Scientist: The target is a DUF721 domain-containing protein from the Bacteroidota/Chlorobiota group, and the binder is a nanobody, numbered straight along its chain.
Target sequence: MAKRTQRYKKVLQIDKILGDVVENIVDKKKSPLLRIEMAWNNALSSAIAKNCTPERFRRGVLTVKCTNSIWKSEMLFYKDELIERINKELGEELIKDIFFV
Starting nanobody: QVQLQESGGGLVQAGGSLTLSCAVSGLVSTVRTTGWFRQAPGKEREFVAAIDLKVDYTYYTDSVKGRFTISRDNAKNTVFLQMNSLKPEDTAVYYCAAAPRMLLYNEFLPRDFDYWGQGTQVTVSS

Here is the predicted structure of the unmutated complex.
Amino acid sequence: MAKRTQRYKKVLQIDKILGDVVENIVDKKKSPLLRIEMAWNNALSSAIAKNCTPERFRRGVLTVKCTNSIWKSEMLFYKDELIERINKELGEELIKDIFFV
Amino acid sequence: QVQLQESGGGLVQAGGSLTLSCAVSGLVSTVRTTGWFRQAPGKEREFVAAIDLKVDYTYYTDSVKGRFTISRDNAKNTVFLQMNSLKPEDTAVYYCAAAPRMLLYNEFLPRDFDYWGQGTQVTVSS
Repeated sequence: MAKRTQRYKKVLQIDKILGDVVENIVDKKKSPLLRIEMAWNNALSSAIAKNCTPERFRRGVLTVKCTNSIWKSEMLFYKDELIERINKELGEELIKDIFFV
Repeated sequence: QVQLQESGGGLVQAGGSLTLSCAVSGLVSTVRTTGWFRQAPGKEREFVAAIDLKVDYTYYTDSVKGRFTISRDNAKNTVFLQMNSLKPEDTAVYYCAAAPRMLLYNEFLPRDFDYWGQGTQVTVSS
């Protein structure tokens, strides 16, 4: 319903509205979590990639699920190095912290 | 100060088996990852297999998967490489290597390892 209402105003504001929609679609297509998942799986060892999986990314905090408490404990020890390497792989300082679950 | 001593190399016919041993001595409690590299004549030293001694995870290069098994005996501070179904292309000097840290990245390079043995020759005849 809301999208149909905007279509009705189409002629006067279509360039702006279409530009906003295209930018939102492109932003969703290149979501930060998808980029982080690719960097994680490309850069990190198979042991880490198999046992620790990115699940959520919000406000600079990446949530990573680990298969057990041993892996969670190990990842906590290397947290700062992991943040640095994944941000380097991403080309920007996107990740501020990681929460291991 | 960590020292590594390989043993078990030798001459074997194709299809045969060998077990390599790597005895770890010195500050053994500092060793986290132990592995094997090999170097054939005229080639670069290449990764074969490794084991992370704390999380008990093993790594293998693709060409040896299913044929080689890395294992450990913590009581003897020894890591083993069981090599089965050997091929002439497995002929190389095999080096034991060790590092005080987990292998974090998807590259297994000689510079990631701090300690090295002197190597043991494995020759696989046709």
All the structures and all the shifts in binding we discuss are computed, coming from a prediction model's judgement of each variant's interface, and none is measured. The first edit is aspartate in place of Tyr59, in CDR2. What does it do?

Colleague: It is expected to hurt binding badly, so the starting design remains the best design so far. Tyr59 lies against the target's Ser45 and Ala47. Aspartate instead hydrogen-bonds to the target's Ser46, while the binder's Leu103 loses its backbone hydrogen bond to Ser45. Probably a small charged group can't replace the broad aromatic surface that covers this patch.

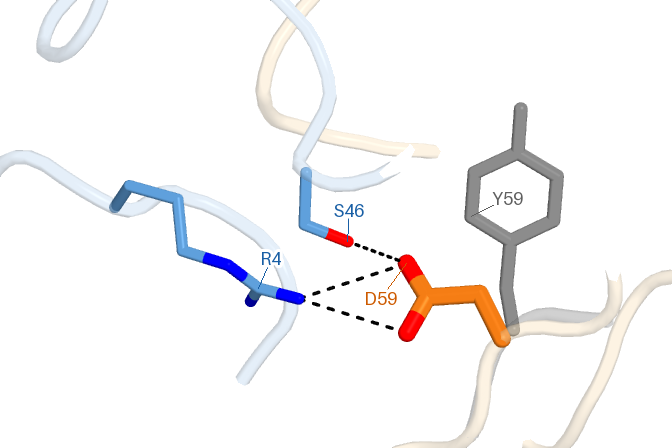
Aspartate (orange) in place of Tyr59 (gray), with the old binder laid onto the new pose and the target's Arg4 and Ser46 in blue. Each close-up shows one of several predicted models, with close polar atoms joined by dashes; the discussion ignores those that don't recur across predictions.

Scientist: The next step moves to CDR3, with alanine in place of Asn106. That residue's backbone pairs with the backbone of the target's Ala43. Does the side chain matter?

Colleague: Predicted affinity rises, and alanine is carried forward. The backbone pairing with Ala43 survives, the new side chain rests against Ala43 itself, and the binder's Phe108 now touches the target's Ser45. A likely reason is size: a compact side chain seems to fit here better than the bulkier asparagine.

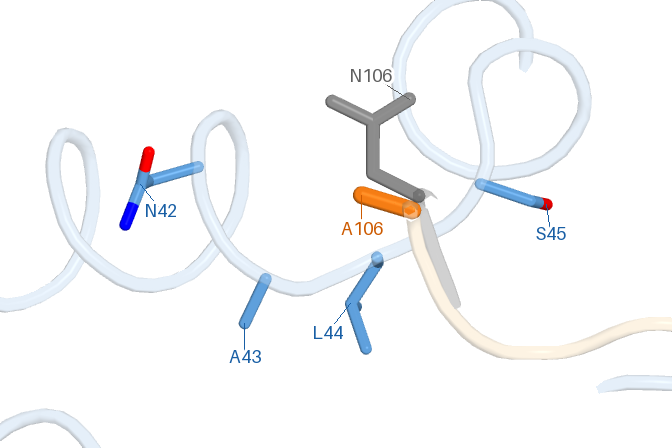
Alanine in place of Asn106, with the target's Asn42, Ala43, Leu44 and Ser45.

Scientist: Now serine in place of Arg111, near the end of CDR3. It removes a positive charge. Is that felt?

Colleague: Hardly: the edit is computed to be neutral, and the best design so far keeps its arginine. Neither residue has a steady contact with the target, which fits the lack of effect.

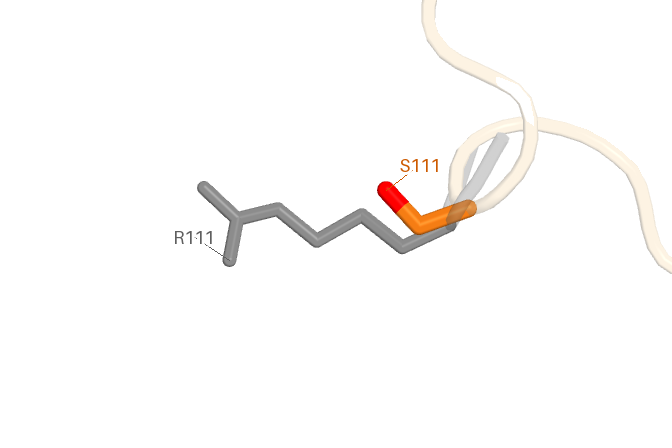
Serine in place of Arg111, with no target residue close enough to be drawn.

Scientist: Then leucine in place of Pro100, early in CDR3. The proline has no steady contact with the target either. Does the same logic hold?

Colleague: No, this one is computed to be favorable, and leucine joins the best design so far. Leucine doesn't touch the target steadily any more than proline did. What changes is next door, where the binder's Arg101 gains a salt bridge with the target's Glu81. Perhaps swapping out rigid proline lets the loop settle differently, so that the arginine can reach its opposite charge.

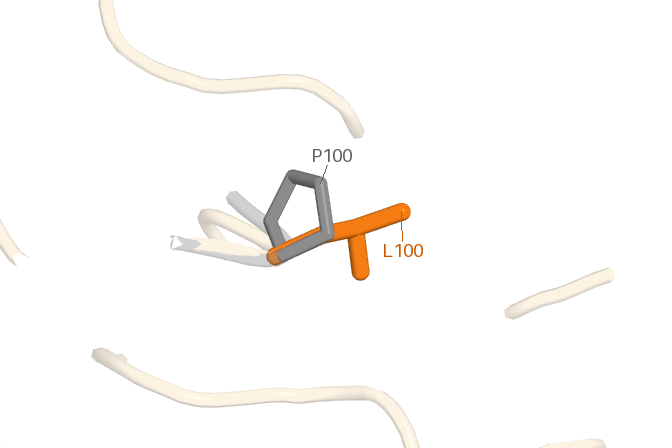
Leucine in place of Pro100, with no target residue close enough to be drawn.

Scientist: What about CDR1, with isoleucine in place of Thr30?

Colleague: Predicted affinity stays about where it was, and the threonine is kept. Position 30 has no steady contact with the target before or after, so making it greasier gives the interface nothing to use.

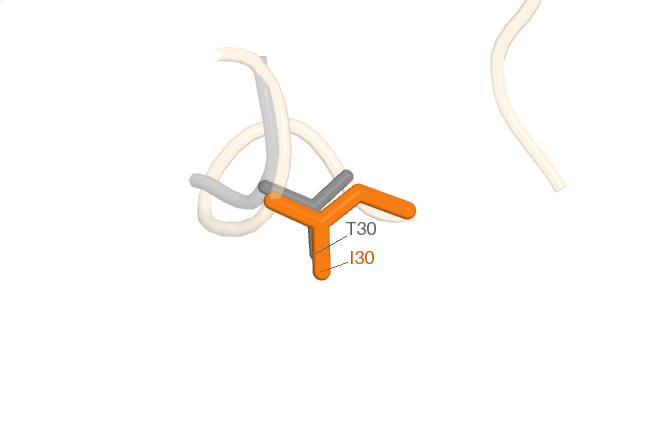
Isoleucine in place of Thr30, with no target residue close enough to be drawn.

Scientist: Serine in place of Arg111 comes up again, this time with Leu100 present. Does the new background change the answer?

Colleague: It doesn't. The edit is again expected to make little difference, and Arg111 stays. The position still lies out of steady reach of the target with either side chain.

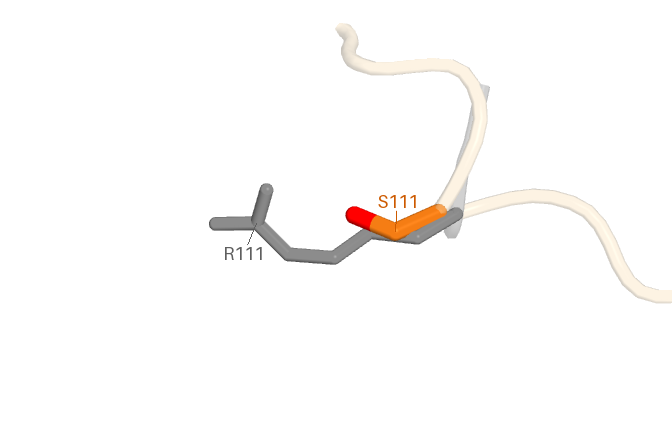
Serine in place of Arg111, tried again, with no target residue close enough to be drawn.

Scientist: Next, asparagine in place of Leu104, in CDR3. The leucine packs against the target's Ile48, Tyr78 and Glu81, and its backbone pairs with Ser45. Can a polar side chain sit there?

Colleague: Apparently not: predicted affinity falls steeply, and the leucine is retained. The model can't settle on a trustworthy placement for this variant, so there are no new contacts to interpret. The likeliest problem is polarity, since asparagine offers little to the greasy surfaces of Ile48 and Tyr78.

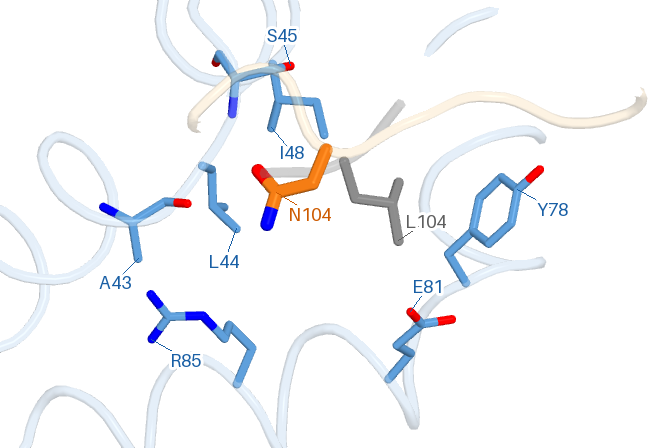
Asparagine in place of Leu104, laid onto the earlier design's pose, with the target's Ala43, Leu44, Ser45, Ile48, Tyr78, Glu81 and Arg85.

Scientist: And its neighbor, with phenylalanine in place of Leu103? It stays greasy but grows.

Colleague: That is computed to be strongly unfavorable, so Leu103 remains. The leucine side chain only grazes the target's Ser45, and phenylalanine does little more, brushing Ser45 and Ile48. Meanwhile the binder's Met102 loses its packing on Ile48, and Phe108 loses its contact with Ser45. The larger ring may be disturbing neighbors that matter more than it does.

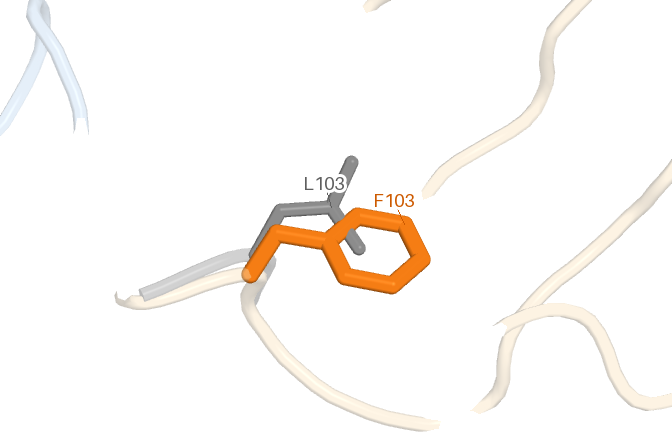
Phenylalanine in place of Leu103, with no target residue close enough to be drawn.

Scientist: Back to CDR2, with glutamate in place of Tyr57. The tyrosine hydrogen-bonds to the target's Ser46 and packs on Ser46 and Ala47. Does a negative charge spoil that?

Colleague: Little changes in the prediction, and the best design so far keeps its tyrosine. Glutamate finds different partners: a salt bridge with the target's Lys50, a hydrogen bond to Asn51, and packing on Ala47 and Trp71. Against that, the binder's Tyr59 no longer packs on Ser45. The opposite charge on Lys50 plausibly offsets what the tyrosine gave.

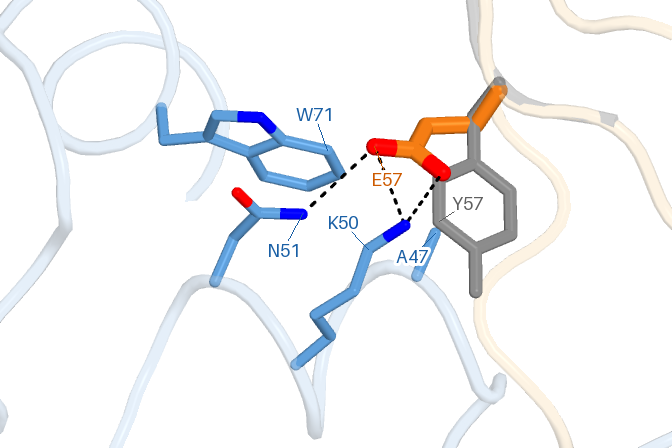
Glutamate in place of Tyr57, with the old binder laid onto the new pose and the target's Ala47, Lys50, Asn51 and Trp71.

Scientist: Now tyrosine in place of Arg101, the residue that gained the salt bridge with Glu81. It also packs on the target's Tyr78. Could an aromatic ring do the job?

Colleague: The ring is expected to hurt, so the arginine stays. Tyrosine merely skims Tyr78, and the salt bridge with Glu81 is gone. An uncharged side chain can't answer the glutamate's negative charge, which probably accounts for at least part of the loss.

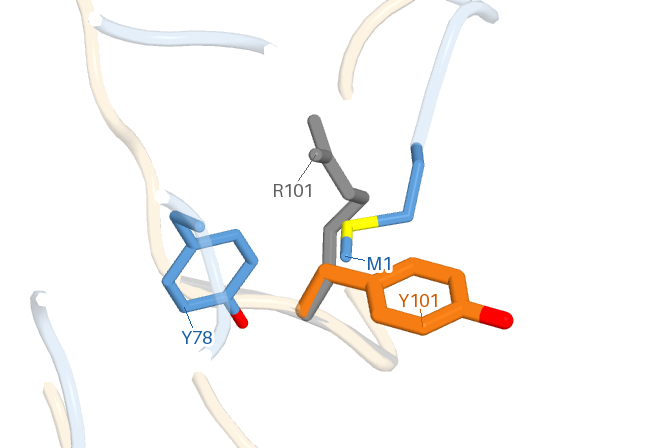
Tyrosine in place of Arg101, with the old binder laid onto the new pose and the target's Met1 and Tyr78.

Scientist: There is another charged contact in CDR2, where Lys54 forms a salt bridge with the target's Glu74. The edit is phenylalanine in place of Lys54. Is it as costly?

Colleague: No, predicted affinity barely moves, though the edit isn't adopted. Phenylalanine makes no steady contact, so the salt bridge disappears without replacement. This pairing seems to contribute little to the predicted binding.

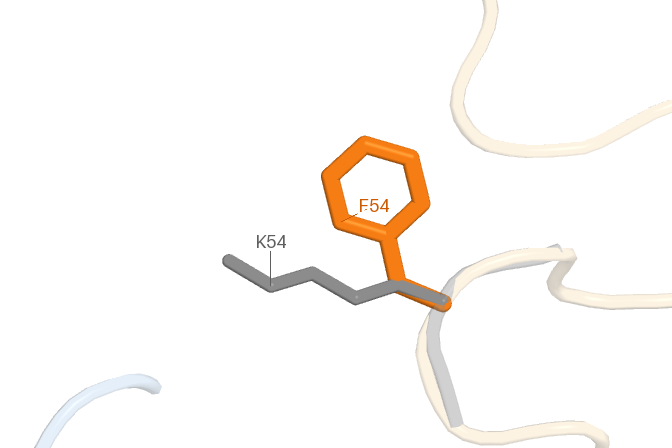
Phenylalanine in place of Lys54, with the old binder laid onto the new pose and no target residue close enough to be drawn.

Scientist: Then glutamate in place of Tyr105, in CDR3. The tyrosine packs on the target's Leu44, Glu81 and Arg85, and hydrogen-bonds to Glu81. With Arg85 nearby, could glutamate gain?

Colleague: It does form a salt bridge with Arg85, yet the edit is computed to be unfavorable, and Tyr105 is kept. Contact with Leu44 and Glu81 is lost, as is the binder's Tyr59 packing on Ser45. The new charge pair likely doesn't repay the lost aromatic surface, and glutamate also brings a second negative charge near Glu81.

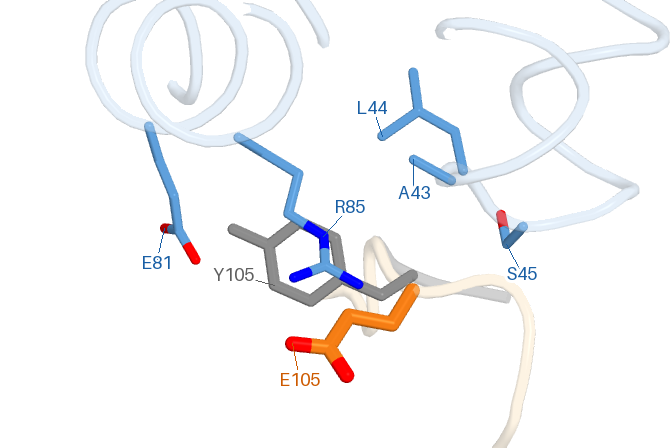
Glutamate in place of Tyr105, with the target's Ala43, Leu44, Ser45, Glu81 and Arg85.

Scientist: In CDR1, Arg32 also forms a salt bridge with Glu74. What follows from threonine in place of Arg32?

Colleague: Nothing much, according to the prediction, and the arginine remains. Threonine makes no steady contact, and Lys54 loses its salt bridge with Glu74 as well. Both charge pairs vanish at little predicted cost, so Glu74 doesn't look like a strong anchor.

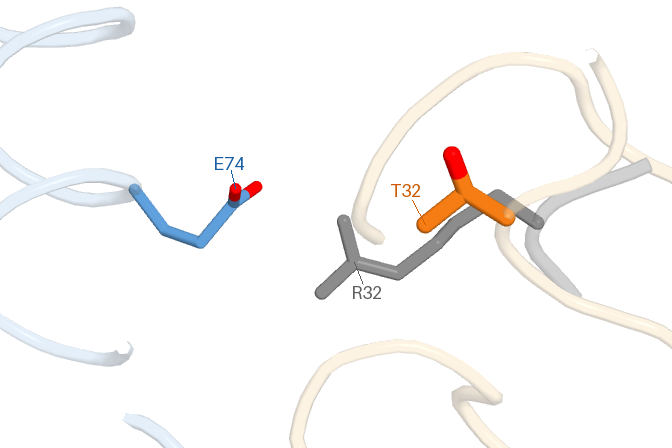
Threonine in place of Arg32, with the target's Glu74.

Scientist: Position 104 returns with a gentler edit, methionine in place of Leu104. Does any greasy side chain suffice?

Colleague: Not quite. Predicted affinity falls, less drastically than with asparagine, and leucine stays. Methionine keeps the backbone pairing with Ser45 and the packing on Ile48 and Tyr78, but touches the target's Leu82 rather than Glu81. Those contacts are so similar that they don't really explain the drop; leucine's shape may simply fit better.

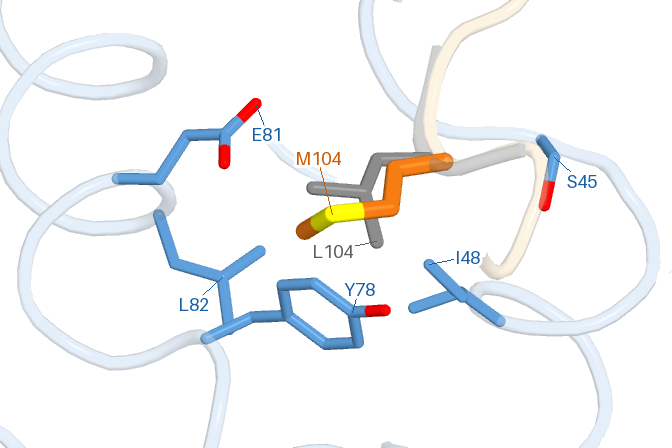
Methionine in place of Leu104, with the target's Ser45, Ile48, Tyr78, Glu81 and Leu82.

Scientist: At position 106, now alanine, the edit is serine in place of Ala106. What does a hydroxyl add?

Colleague: It adds a contact but no clear benefit: the prediction is about level, and alanine is kept. Serine's side chain hydrogen-bonds to the backbone of the target's Asn42, while the backbone pairing with Ala43 persists. Serine is nearly as small as alanine, which fits the idea that this spot favors compact side chains.

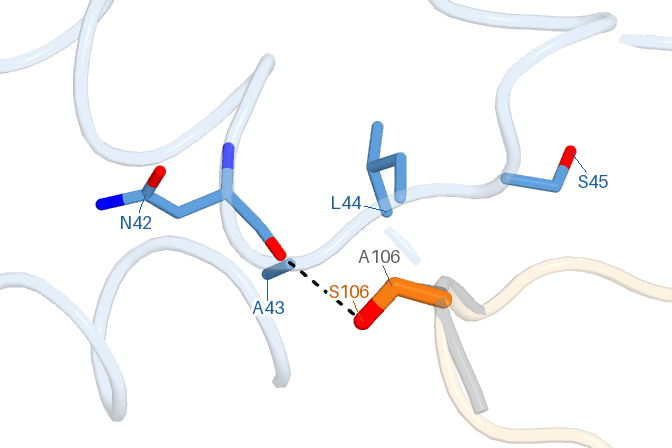
Serine in place of Ala106, with the target's Asn42, Ala43, Leu44 and Ser45.

Scientist: Smaller still is glycine in place of Ala106. Does the trend continue?

Colleague: It breaks sharply. Glycine is expected to hurt a great deal, so alanine stays. The backbone pairing with Ala43 is still there, so the listed contacts don't explain the size of the loss. Glycine has no side chain and is more flexible, which may leave the loop less well held.

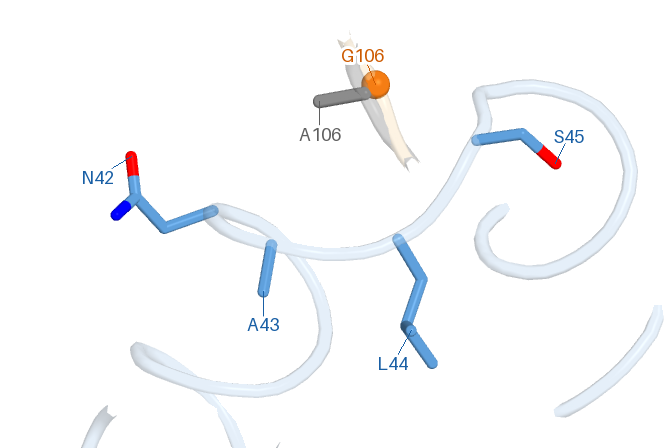
Glycine in place of Ala106, with the target's Asn42, Ala43, Leu44 and Ser45.

Scientist: Further along CDR3, Phe108 packs on the target's Ser45. The edit is isoleucine in place of Phe108. Is that contact worth keeping?

Colleague: Evidently not, as the edit is computed to be favorable, and isoleucine enters the best design so far. That is surprising from the contacts alone: isoleucine has no steady one, Tyr59 stops packing on Ser45, and Tyr105 stops packing on Glu81. The contacts don't explain the gain.

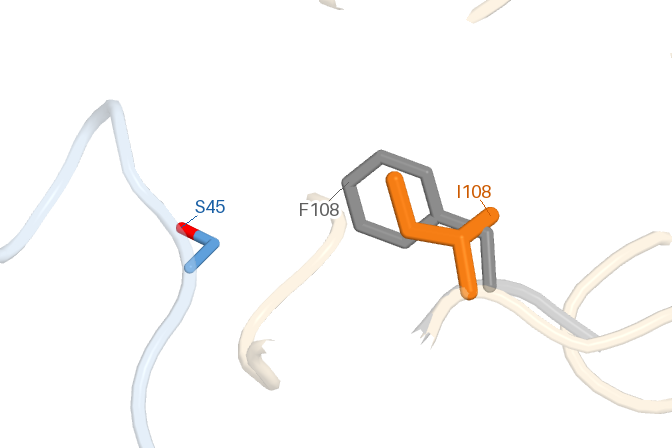
Isoleucine in place of Phe108, with the target's Ser45.

Scientist: And phenylalanine in place of Tyr57, which removes only the hydroxyl?

Colleague: The prediction hardly shifts, and tyrosine stays. Phenylalanine loses the hydrogen bond to Ser46 but still packs on Ser46 and Ala47, and adds Lys50. That hydrogen bond therefore seems dispensable.

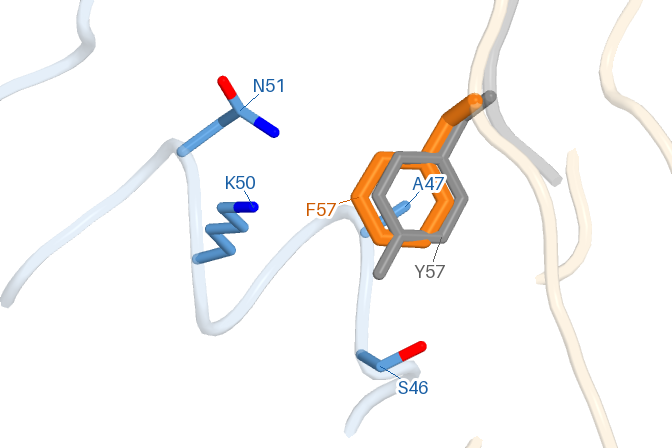
Phenylalanine in place of Tyr57, with the target's Ser46, Ala47, Lys50 and Asn51.

Scientist: So which design finishes as the overall best?

Colleague: The one carrying Ala106, Leu100 and Ile108 together, with a large predicted improvement over the start.
Final nanobody: QVQLQESGGGLVQAGGSLTLSCAVSGLVSTVRTTGWFRQAPGKEREFVAAIDLKVDYTYYTDSVKGRFTISRDNAKNTVFLQMNSLKPEDTAVYYCAAALRMLLYAEILPRDFDYWGQGTQVTVSS

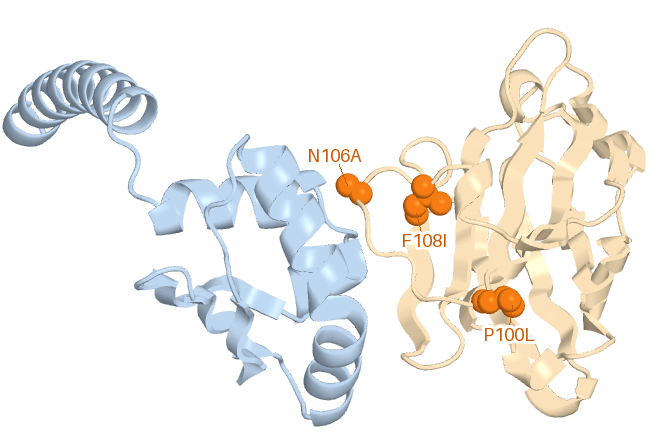
The whole final complex, with the target in pale blue, the binder in pale orange, and the side chains that differ from the start as orange spheres.

Scientist: What, then, does this target want from a binder?

Colleague: The predictions favor a CDR3 that lays greasy side chains along the target's Ile48 and Tyr78. Leucine at 104 is the clearest need, since both asparagine and methionine lose there. Met102 reaches Ile48, Trp71, Glu74, Met75 and Tyr78, but no edit tests it. Position 103 does poorly with a bulkier ring.

Scientist: And around that core?

Colleague: Position 106 favors something small, alanine or serine, but not glycine. Tyrosine is favored over an acid at 59 and 105. At 101, arginine suits Glu81 better than tyrosine does. Position 57 is tolerant, and the salt bridges to Glu74 from 32 and 54 look expendable. Leucine at 100 and isoleucine at 108 help without steady contacts of their own, so a contact list alone is an incomplete guide. Whether any of these designs really binds is still unknown.